Mutating a minibinder against an OsmC family peroxiredoxin

Target, from a Candidatus Lokiarchaeota archaeon: MIILKVYVNLKEGIHFIASARHFTNIHIDEPESFHGQNKGPSAVEYFLIGIGGCTGSTFSYCLSKNSIEINNLQIIVDGKLTHKGKKMNLRLIKIEIEINCTVKNDPDDMIELCLTQFREHCVITESISAGIPLMYNFNIKKSITPP

Starting 84-residue binder: GRSNADRFASDEEFLAFLEARRDDEAELDAFFANPDIEFTDRQIRIVVAFVRRNLRPGGTRTFSMNGPQNVSFRRTFEVEPPPQ

This is the structural model for those sequences.
Amino acid sequence: MIILKVYVNLKEGIHFIASARHFTNIHIDEPESFHGQNKGPSAVEYFLIGIGGCTGSTFSYCLSKNSIEINNLQIIVDGKLTHKGKKMNLRLIKIEIEINCTVKNDPDDMIELCLTQFREHCVITESISAGIPLMYNFNIKKSITPP
Amino acid sequence: GRSNADRFASDEEFLAFLEARRDDEAELDAFFANPDIEFTDRQIRIVVAFVRRNLRPGGTRTFSMNGPQNVSFRRTFEVEPPPQ
């Protein structure tokens, strides 16, 4: 069993300072329209960043294991929020994950394997898909590399 | 939605179903995107490989499928035009 622990400490108002392992000074806040001081990304934005990081790291790992060299990889994560319920509370109801990737090679068409297999190692998205719909949009091209 | 895994006895049977409809992209795309059909990860890979083998030169091919556990999938291929 592996346990991960992070610390999130109130700085002022709704501005927090977090740490994870030896990484410190991670600012969490809200824009002024949401009663914050705009001192850092919001909690929802950090959640989306985590999804992007998990997707990117597991997808790139799968490509590397199958001898596919990446020229460029960008993950764009969109979270759809809407007001729901009796009190019209804001809720995150859908996540769209765009994978824009340029590869140098694709031996034996191994890229098809990675379009689904990466999820076996993405601990975050596999956990949240039980409650929040996920859409993966793959835009993968072969790079043109001059000799 | 209804799982596509129960419609076909094997991957070979599923691929034969696709091959029989190879020339009707509109029918295939409607089948792939059908909200009442959920595909397994293996079936998604079979479809991607099938579409890749049947790409037309000089176009863009985009299709979508519903996968397991609230996951949906979209793939876009861009194909170079034929040489001039």

The site combined a target helix, bearing Glu112, Leu115, Thr116 and Arg119, with a target strand beginning around Leu134. The binder's third helix lay against that helix, while its second strand paired with the target strand through backbone hydrogen bonds. All structures and outcomes here were computed, and none was confirmed by experiment. Mutations always refer to the binder, and the working design means the best one so far.

1. Isoleucine 44 to threonine with arginine 45 to alanine was predicted to make the binder less potent than the starting design. Thr44 still met target Thr116, but Ala45 gave up the arginine's hydrogen bond to it and its packing against target Glu112 and Leu113. Binder Asp41 also lost its salt bridge to target Arg119.

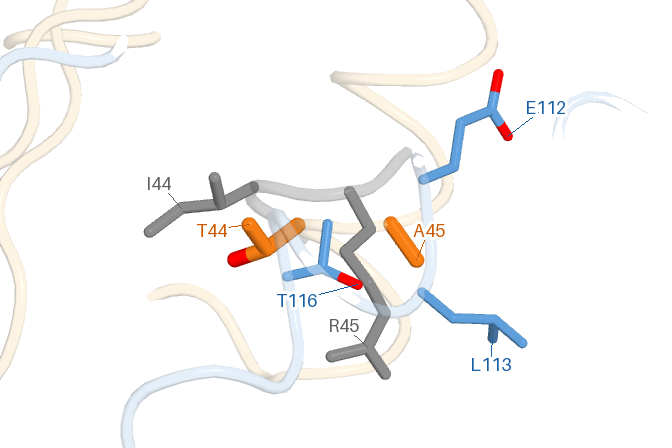
Arg45 to alanine and Ile44 to threonine near target Glu112, Leu113 and Thr116, with old side chains gray, new ones orange and target residues blue. Throughout, dashed lines are the polar contacts of just the one model drawn; the text follows the consensus of the predictions, so the two can differ.

2. Changing asparagine 70 and arginine 74 to glutamine sharply decreased predicted affinity, and the binder could not be placed reliably. Asn70 had hydrogen-bonded to the backbone of target Ser129, and Arg74 had rested against target Asn137. Either loss could have mattered.

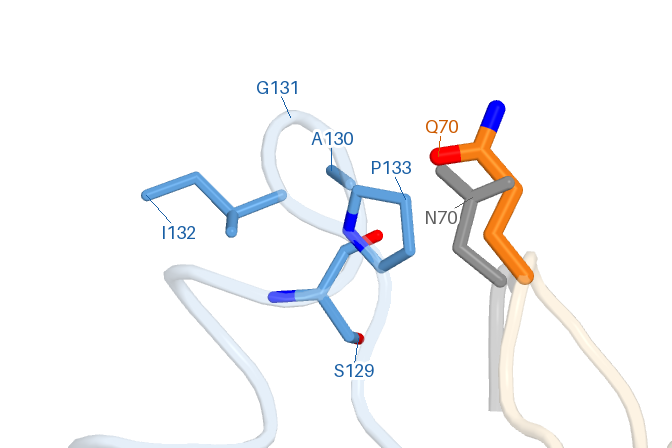
Asn70 to glutamine, laid onto the earlier pose, beside target Ser129 through Pro133.

3. Arginine 74 to leucine plus threonine 76 to leucine was modelled to bind far worse than the working design, with no dependable pose. Both positions had paired with target Phe138 through their backbones. Leucine can make those bonds too, so the pairing alone did not explain the result.

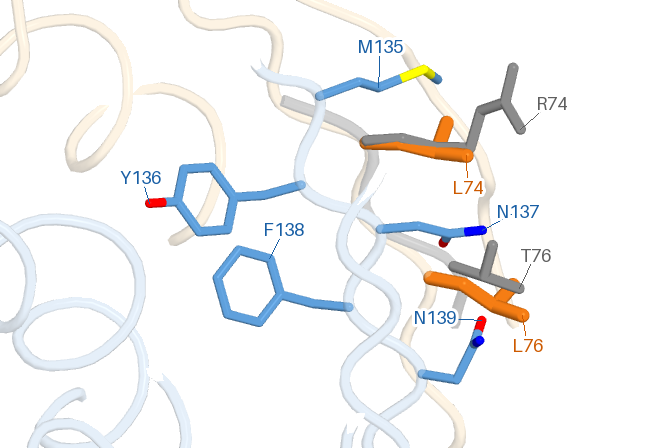
Arg74 and Thr76 to leucine along target Met135 through Asn139.

4. With aspartate 41 to glutamine and serine 72 to tyrosine, predicted binding came out far weaker and the pose was uncertain. Glutamine lacked the charge for the salt bridge to target Arg119, while tyrosine put a large ring where a small side chain had met target Met135.

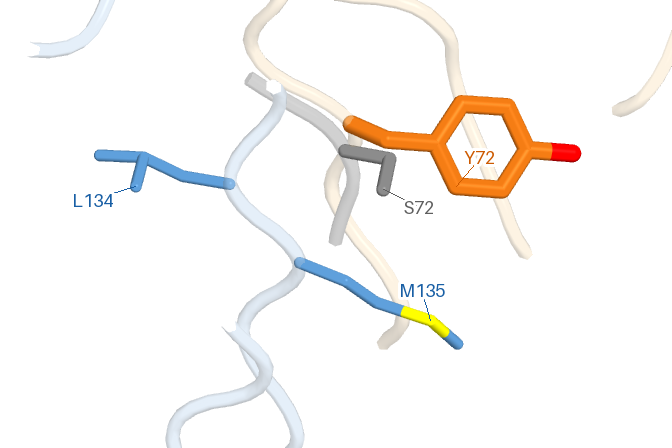
Ser72 to tyrosine beside target Leu134 and Met135.

5. Arginine 45 to valine with alanine 49 to valine left predicted potency about unchanged, and the working design stayed. Val45 kept contact with target Leu113 and Thr116 but lost the hydrogen bond. Val49 reached target Asp109 and Glu112, and binder Arg53 and Arg75 formed new salt bridges, perhaps compensating.

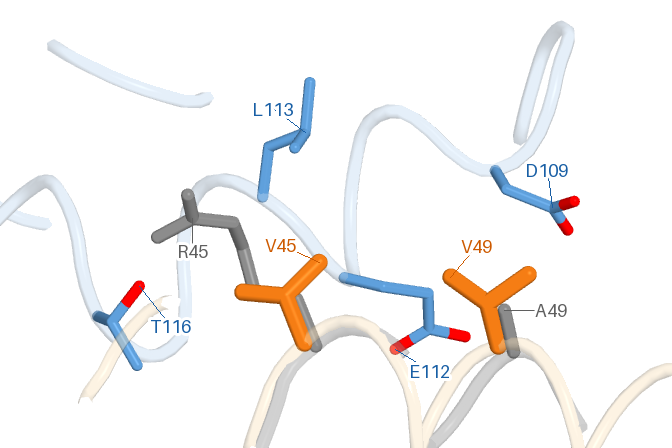
Arg45 and Ala49 to valine near target Asp109, Glu112, Leu113 and Thr116.

6. Isoleucine 44 to threonine, now with valine 48 to histidine, decreased computed affinity and left the placement unresolved. The original residues had fitted against target Thr116, Glu112 and Leu115. More polar replacements may have suited this helix contact poorly.

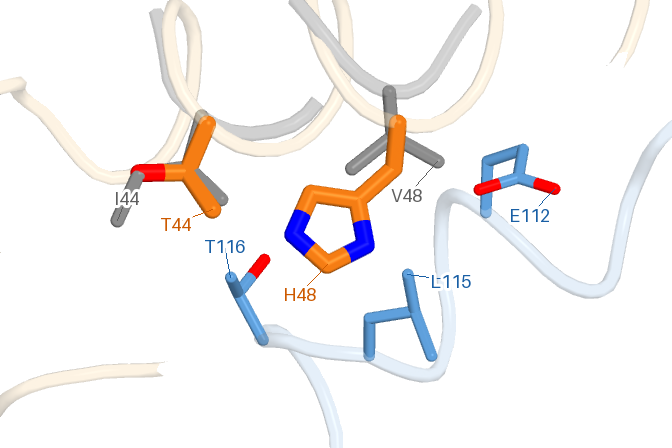
Val48 to histidine and Ile44 to threonine near target Glu112, Leu115 and Thr116.

7. Arginine 45 to threonine plus arginine 74 to tyrosine was predicted to bind far worse, without a trustworthy pose. Replacing binder Arg74, which had lain against target Asn137, had again accompanied a large drop, although it was never changed alone.

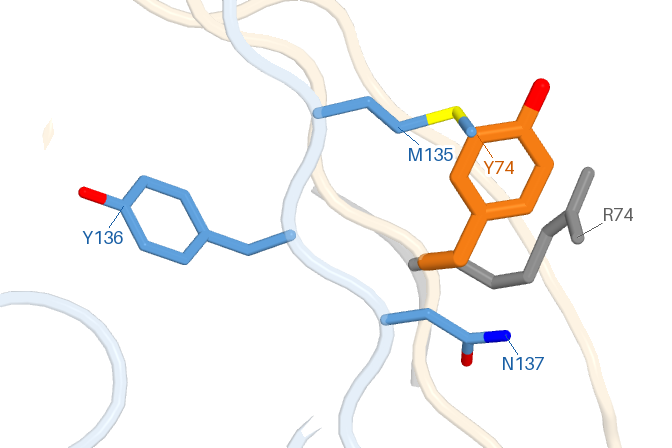
Arg74 to tyrosine beside target Met135, Tyr136 and Asn137.

8. With arginine 52 to serine and serine 72 to leucine, modelled binding came out weaker and no pose was convincing. Serine could not replace the arginine's salt bridges to target Asp106, Asp109 and Glu112, and leucine added bulk beside target Met135.

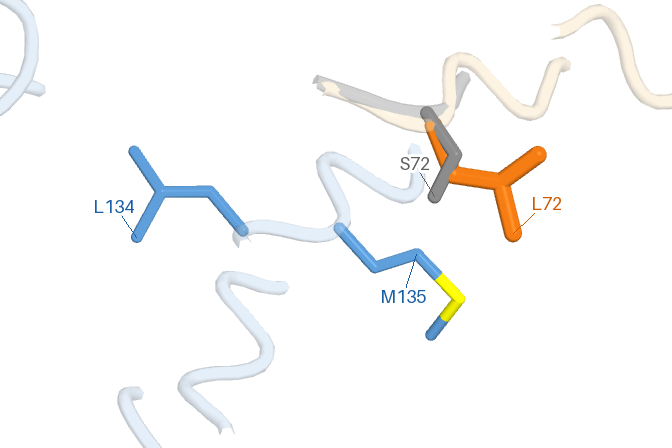
Ser72 to leucine beside target Leu134 and Met135.

9. Arginine 45 to serine with arginine 75 to isoleucine made the binder far more potent in prediction, and this became the working design. Ser45 kept only the hydrogen bond to target Thr116. Arg75 had merely grazed target Leu115 and Phe138, whereas Ile75 settled against both. A nonpolar side chain probably suited this greasy patch between the target's helix and strand.

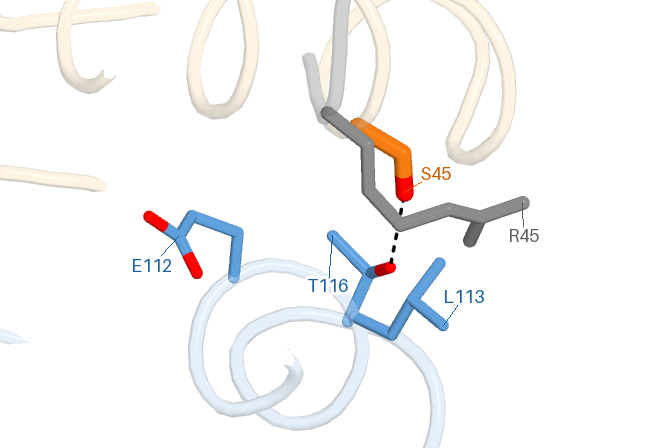
Arg45 to serine near target Glu112, Leu113 and Thr116.

10. Returning serine 45 to arginine and changing phenylalanine 73 to tyrosine increased predicted affinity, and both were carried forward. Arg45 regained its packing along the target helix. Tyr73 kept the ring contacts with target Tyr136 and Phe138, while adding hydrogen bonds to target Arg119 and the Leu115 backbone. Ser45 was thus unnecessary for a gain over the start.

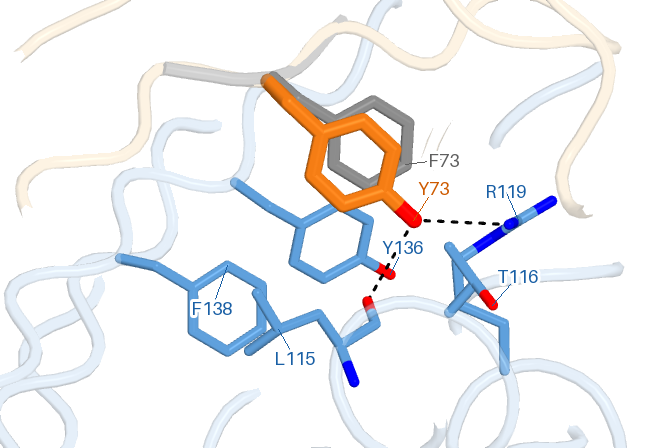
Phe73 to tyrosine among target Leu115, Thr116, Arg119, Tyr136 and Phe138.

11. Serine 72 to phenylalanine plus threonine 76 to tyrosine was computed to bind worse than the working design. The strand pairing survived, and the rings met target Pro133, Met135 and Asn139. Binder Pro57 and Phe77, however, lost touch with target Ile144 and Ile111, respectively. Extra bulk on this face of the strand apparently did not pay.

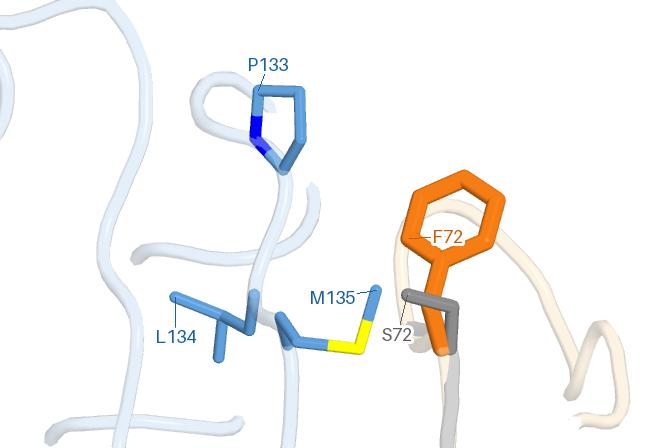
Ser72 to phenylalanine beside target Pro133, Leu134 and Met135.

12. With aspartate 41 to asparagine and glutamate 78 to aspartate, predicted binding came out weaker. Asp78 preserved the backbone bonds and the contact with target Lys141. Neutral Asn41 lost the salt bridge to target Arg119, a plausible cause, though binder Tyr73 also lost its bond to the target backbone.

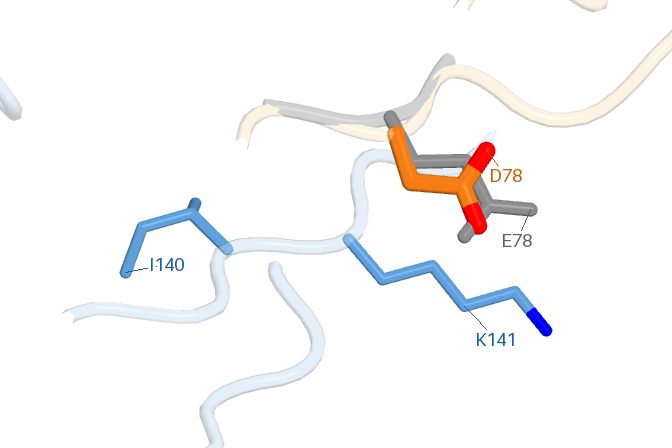
Glu78 to aspartate beside target Ile140 and Lys141.

13. Arginine 45 to histidine, glutamate 80 to isoleucine and proline 83 to alanine together made the binder less potent in the model. His45 lost the hydrogen bond to target Thr116 and the contact with target Glu112. Ile80 kept the strand pairing but removed a negative charge near target Lys141, and Ala83 made no lasting contact.

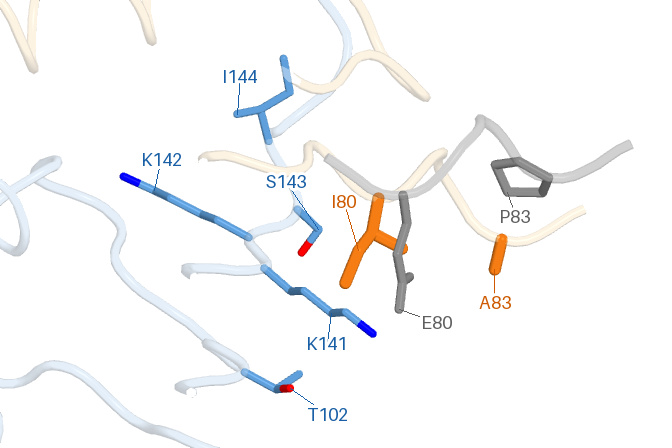
Glu80 to isoleucine and Pro83 to alanine, with target Thr102 and Lys141 through Ile144.

14. Arginine 22 to lysine, isoleucine 75 to phenylalanine and proline 81 to valine increased predicted affinity, giving a new working design. Position 22 had no stable target contact before or after. Phe75 offered a larger nonpolar surface to target Leu115 and Phe138. Val81 rested against target Ile144, which proline had only brushed, and binder Glu80 extended the backbone pairing to that residue. The ring, the longer pairing or both may have helped.

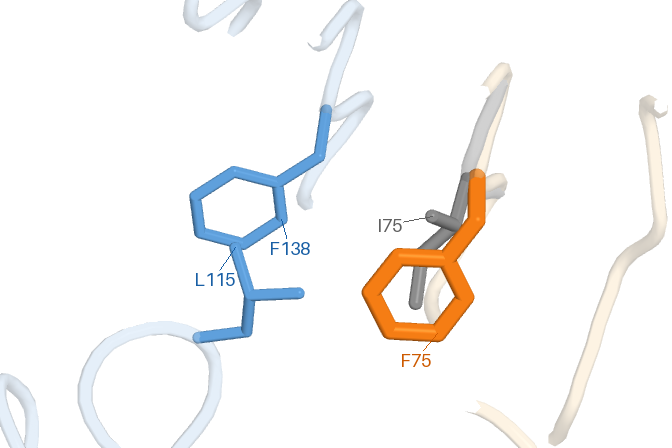
Ile75 to phenylalanine beside target Leu115 and Phe138.

15. Alanine 49 to asparagine plus arginine 52 to tyrosine was predicted to bind about as well as the working design, and was not kept. Tyr52 traded salt bridges with target Asp109 and Glu112 for packing against target Asp109, Ile111 and Lys142, while Asn49 met target Glu112. Removing a positive charge near that lysine may have offset some of the loss.

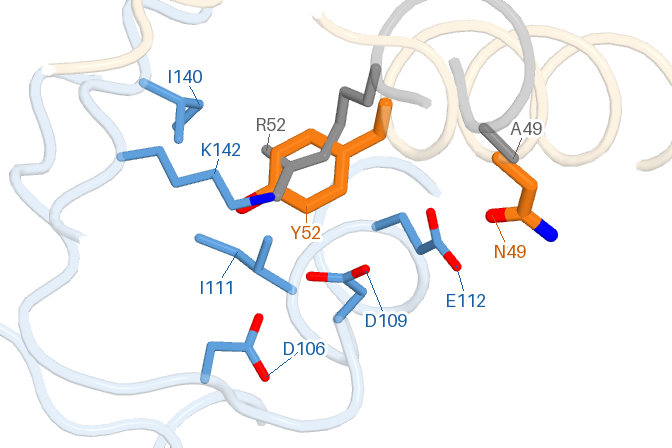
Arg52 to tyrosine and Ala49 to asparagine, with target Asp106, Asp109, Ile111, Glu112, Ile140 and Lys142.

16. With valine 48 to arginine and glutamate 80 to proline, computed binding came out far weaker. Arg48 gained a salt bridge to target Glu112, but binder Ile44 and Arg45 loosened their hold on target Thr116. Pro80, lacking a backbone amide hydrogen, lost the pairing with target Lys142 and Ile144. Both parts of the interface seemed to suffer.

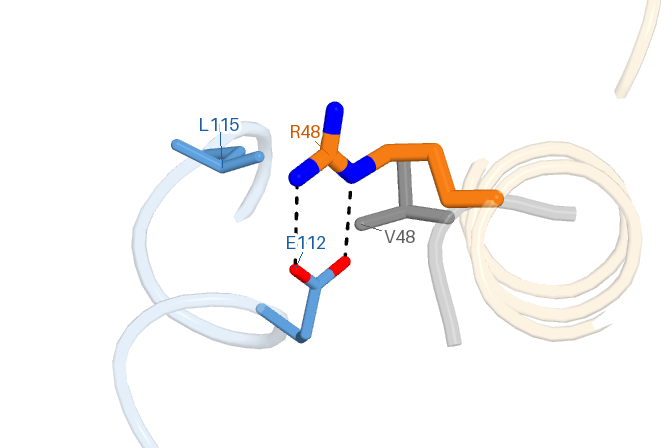
Val48 to arginine beside target Glu112 and Leu115.

17. Phenylalanine 77 to tyrosine with glutamate 78 to glutamine was predicted to leave the binder less potent. Tyr77 stayed against target Ile140 but shifted from target Leu115 to Ile111, and Gln78 kept the glutamate's contacts. A hydroxyl among nonpolar residues, or the lost charge near target Lys141, may have been responsible.

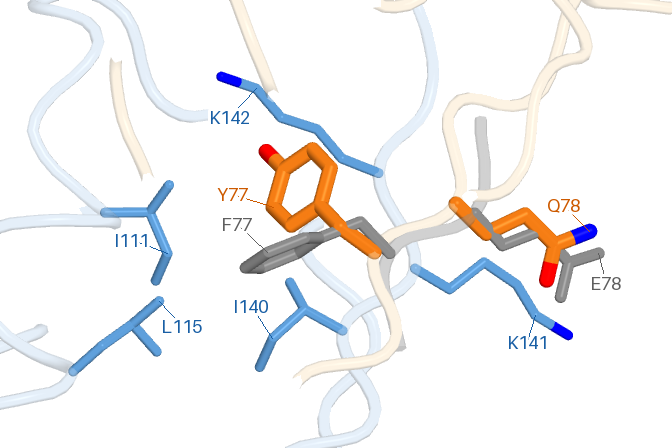
Glu78 to glutamine and Phe77 to tyrosine, with target Ile111, Leu115, Ile140, Lys141 and Lys142.

18. Arginine 52 to glutamate with proline 68 to methionine decreased modelled affinity. Glu52 formed a salt bridge to target Lys142, but lost those to target Asp109 and Glu112 and probably repelled the latter. Met68, like the proline, hardly reached target Arg119.

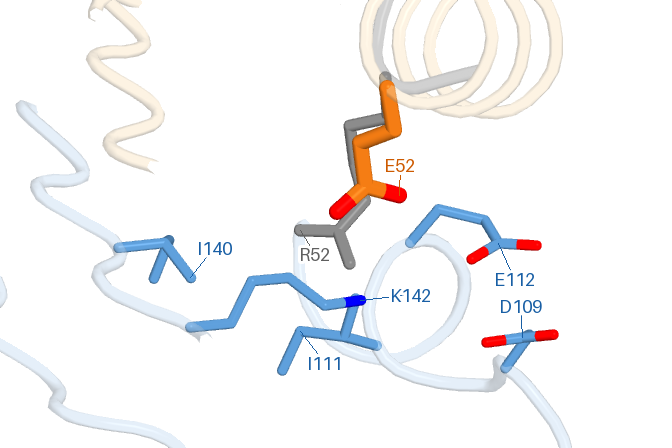
Arg52 to glutamate among target Asp109, Ile111, Glu112, Ile140 and Lys142.

Design 14 was the best overall, with a confidently modelled interface and predicted binding far stronger than at the start. It differed from the starting binder by Lys22, Tyr73, Phe75 and Val81.

Final sequence: GRSNADRFASDEEFLAFLEARKDDEAELDAFFANPDIEFTDRQIRIVVAFVRRNLRPGGTRTFSMNGPQNVSYRFTFEVEVPPQ

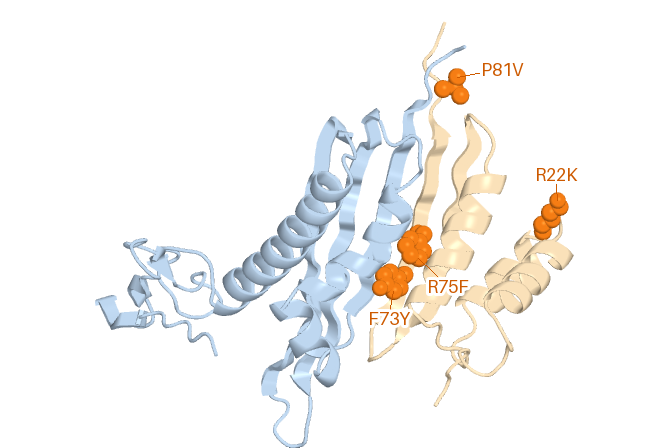
The final complex, with the target pale blue, the binder pale orange and side chains that differ from the start as orange spheres.

The predictions favored a binder strand paired with the target from Leu134 to Ile144, with no proline at binder position 80. Along it, they favored binder Tyr73 bonding to target Arg119, nonpolar residues at binder positions 75 and 77 covering target Leu115, Phe138 and Ile140, and binder Val81 against target Ile144. Designs that enlarged binder Ser72 or Thr76, or replaced Asn70, Arg74 or Glu78, all fared worse.

On the binder helix, the predictions favored Asp41 opposite target Arg119, and nonpolar Ile44 and Val48 against the target helix. Binder position 45 did well with arginine or serine bonding to target Thr116. Binder position 52, facing target Asp109 and Glu112, accepted arginine or tyrosine, while serine and glutamate appeared only in poorer designs. Because mutations always came in combination, each single-position preference remained an inference.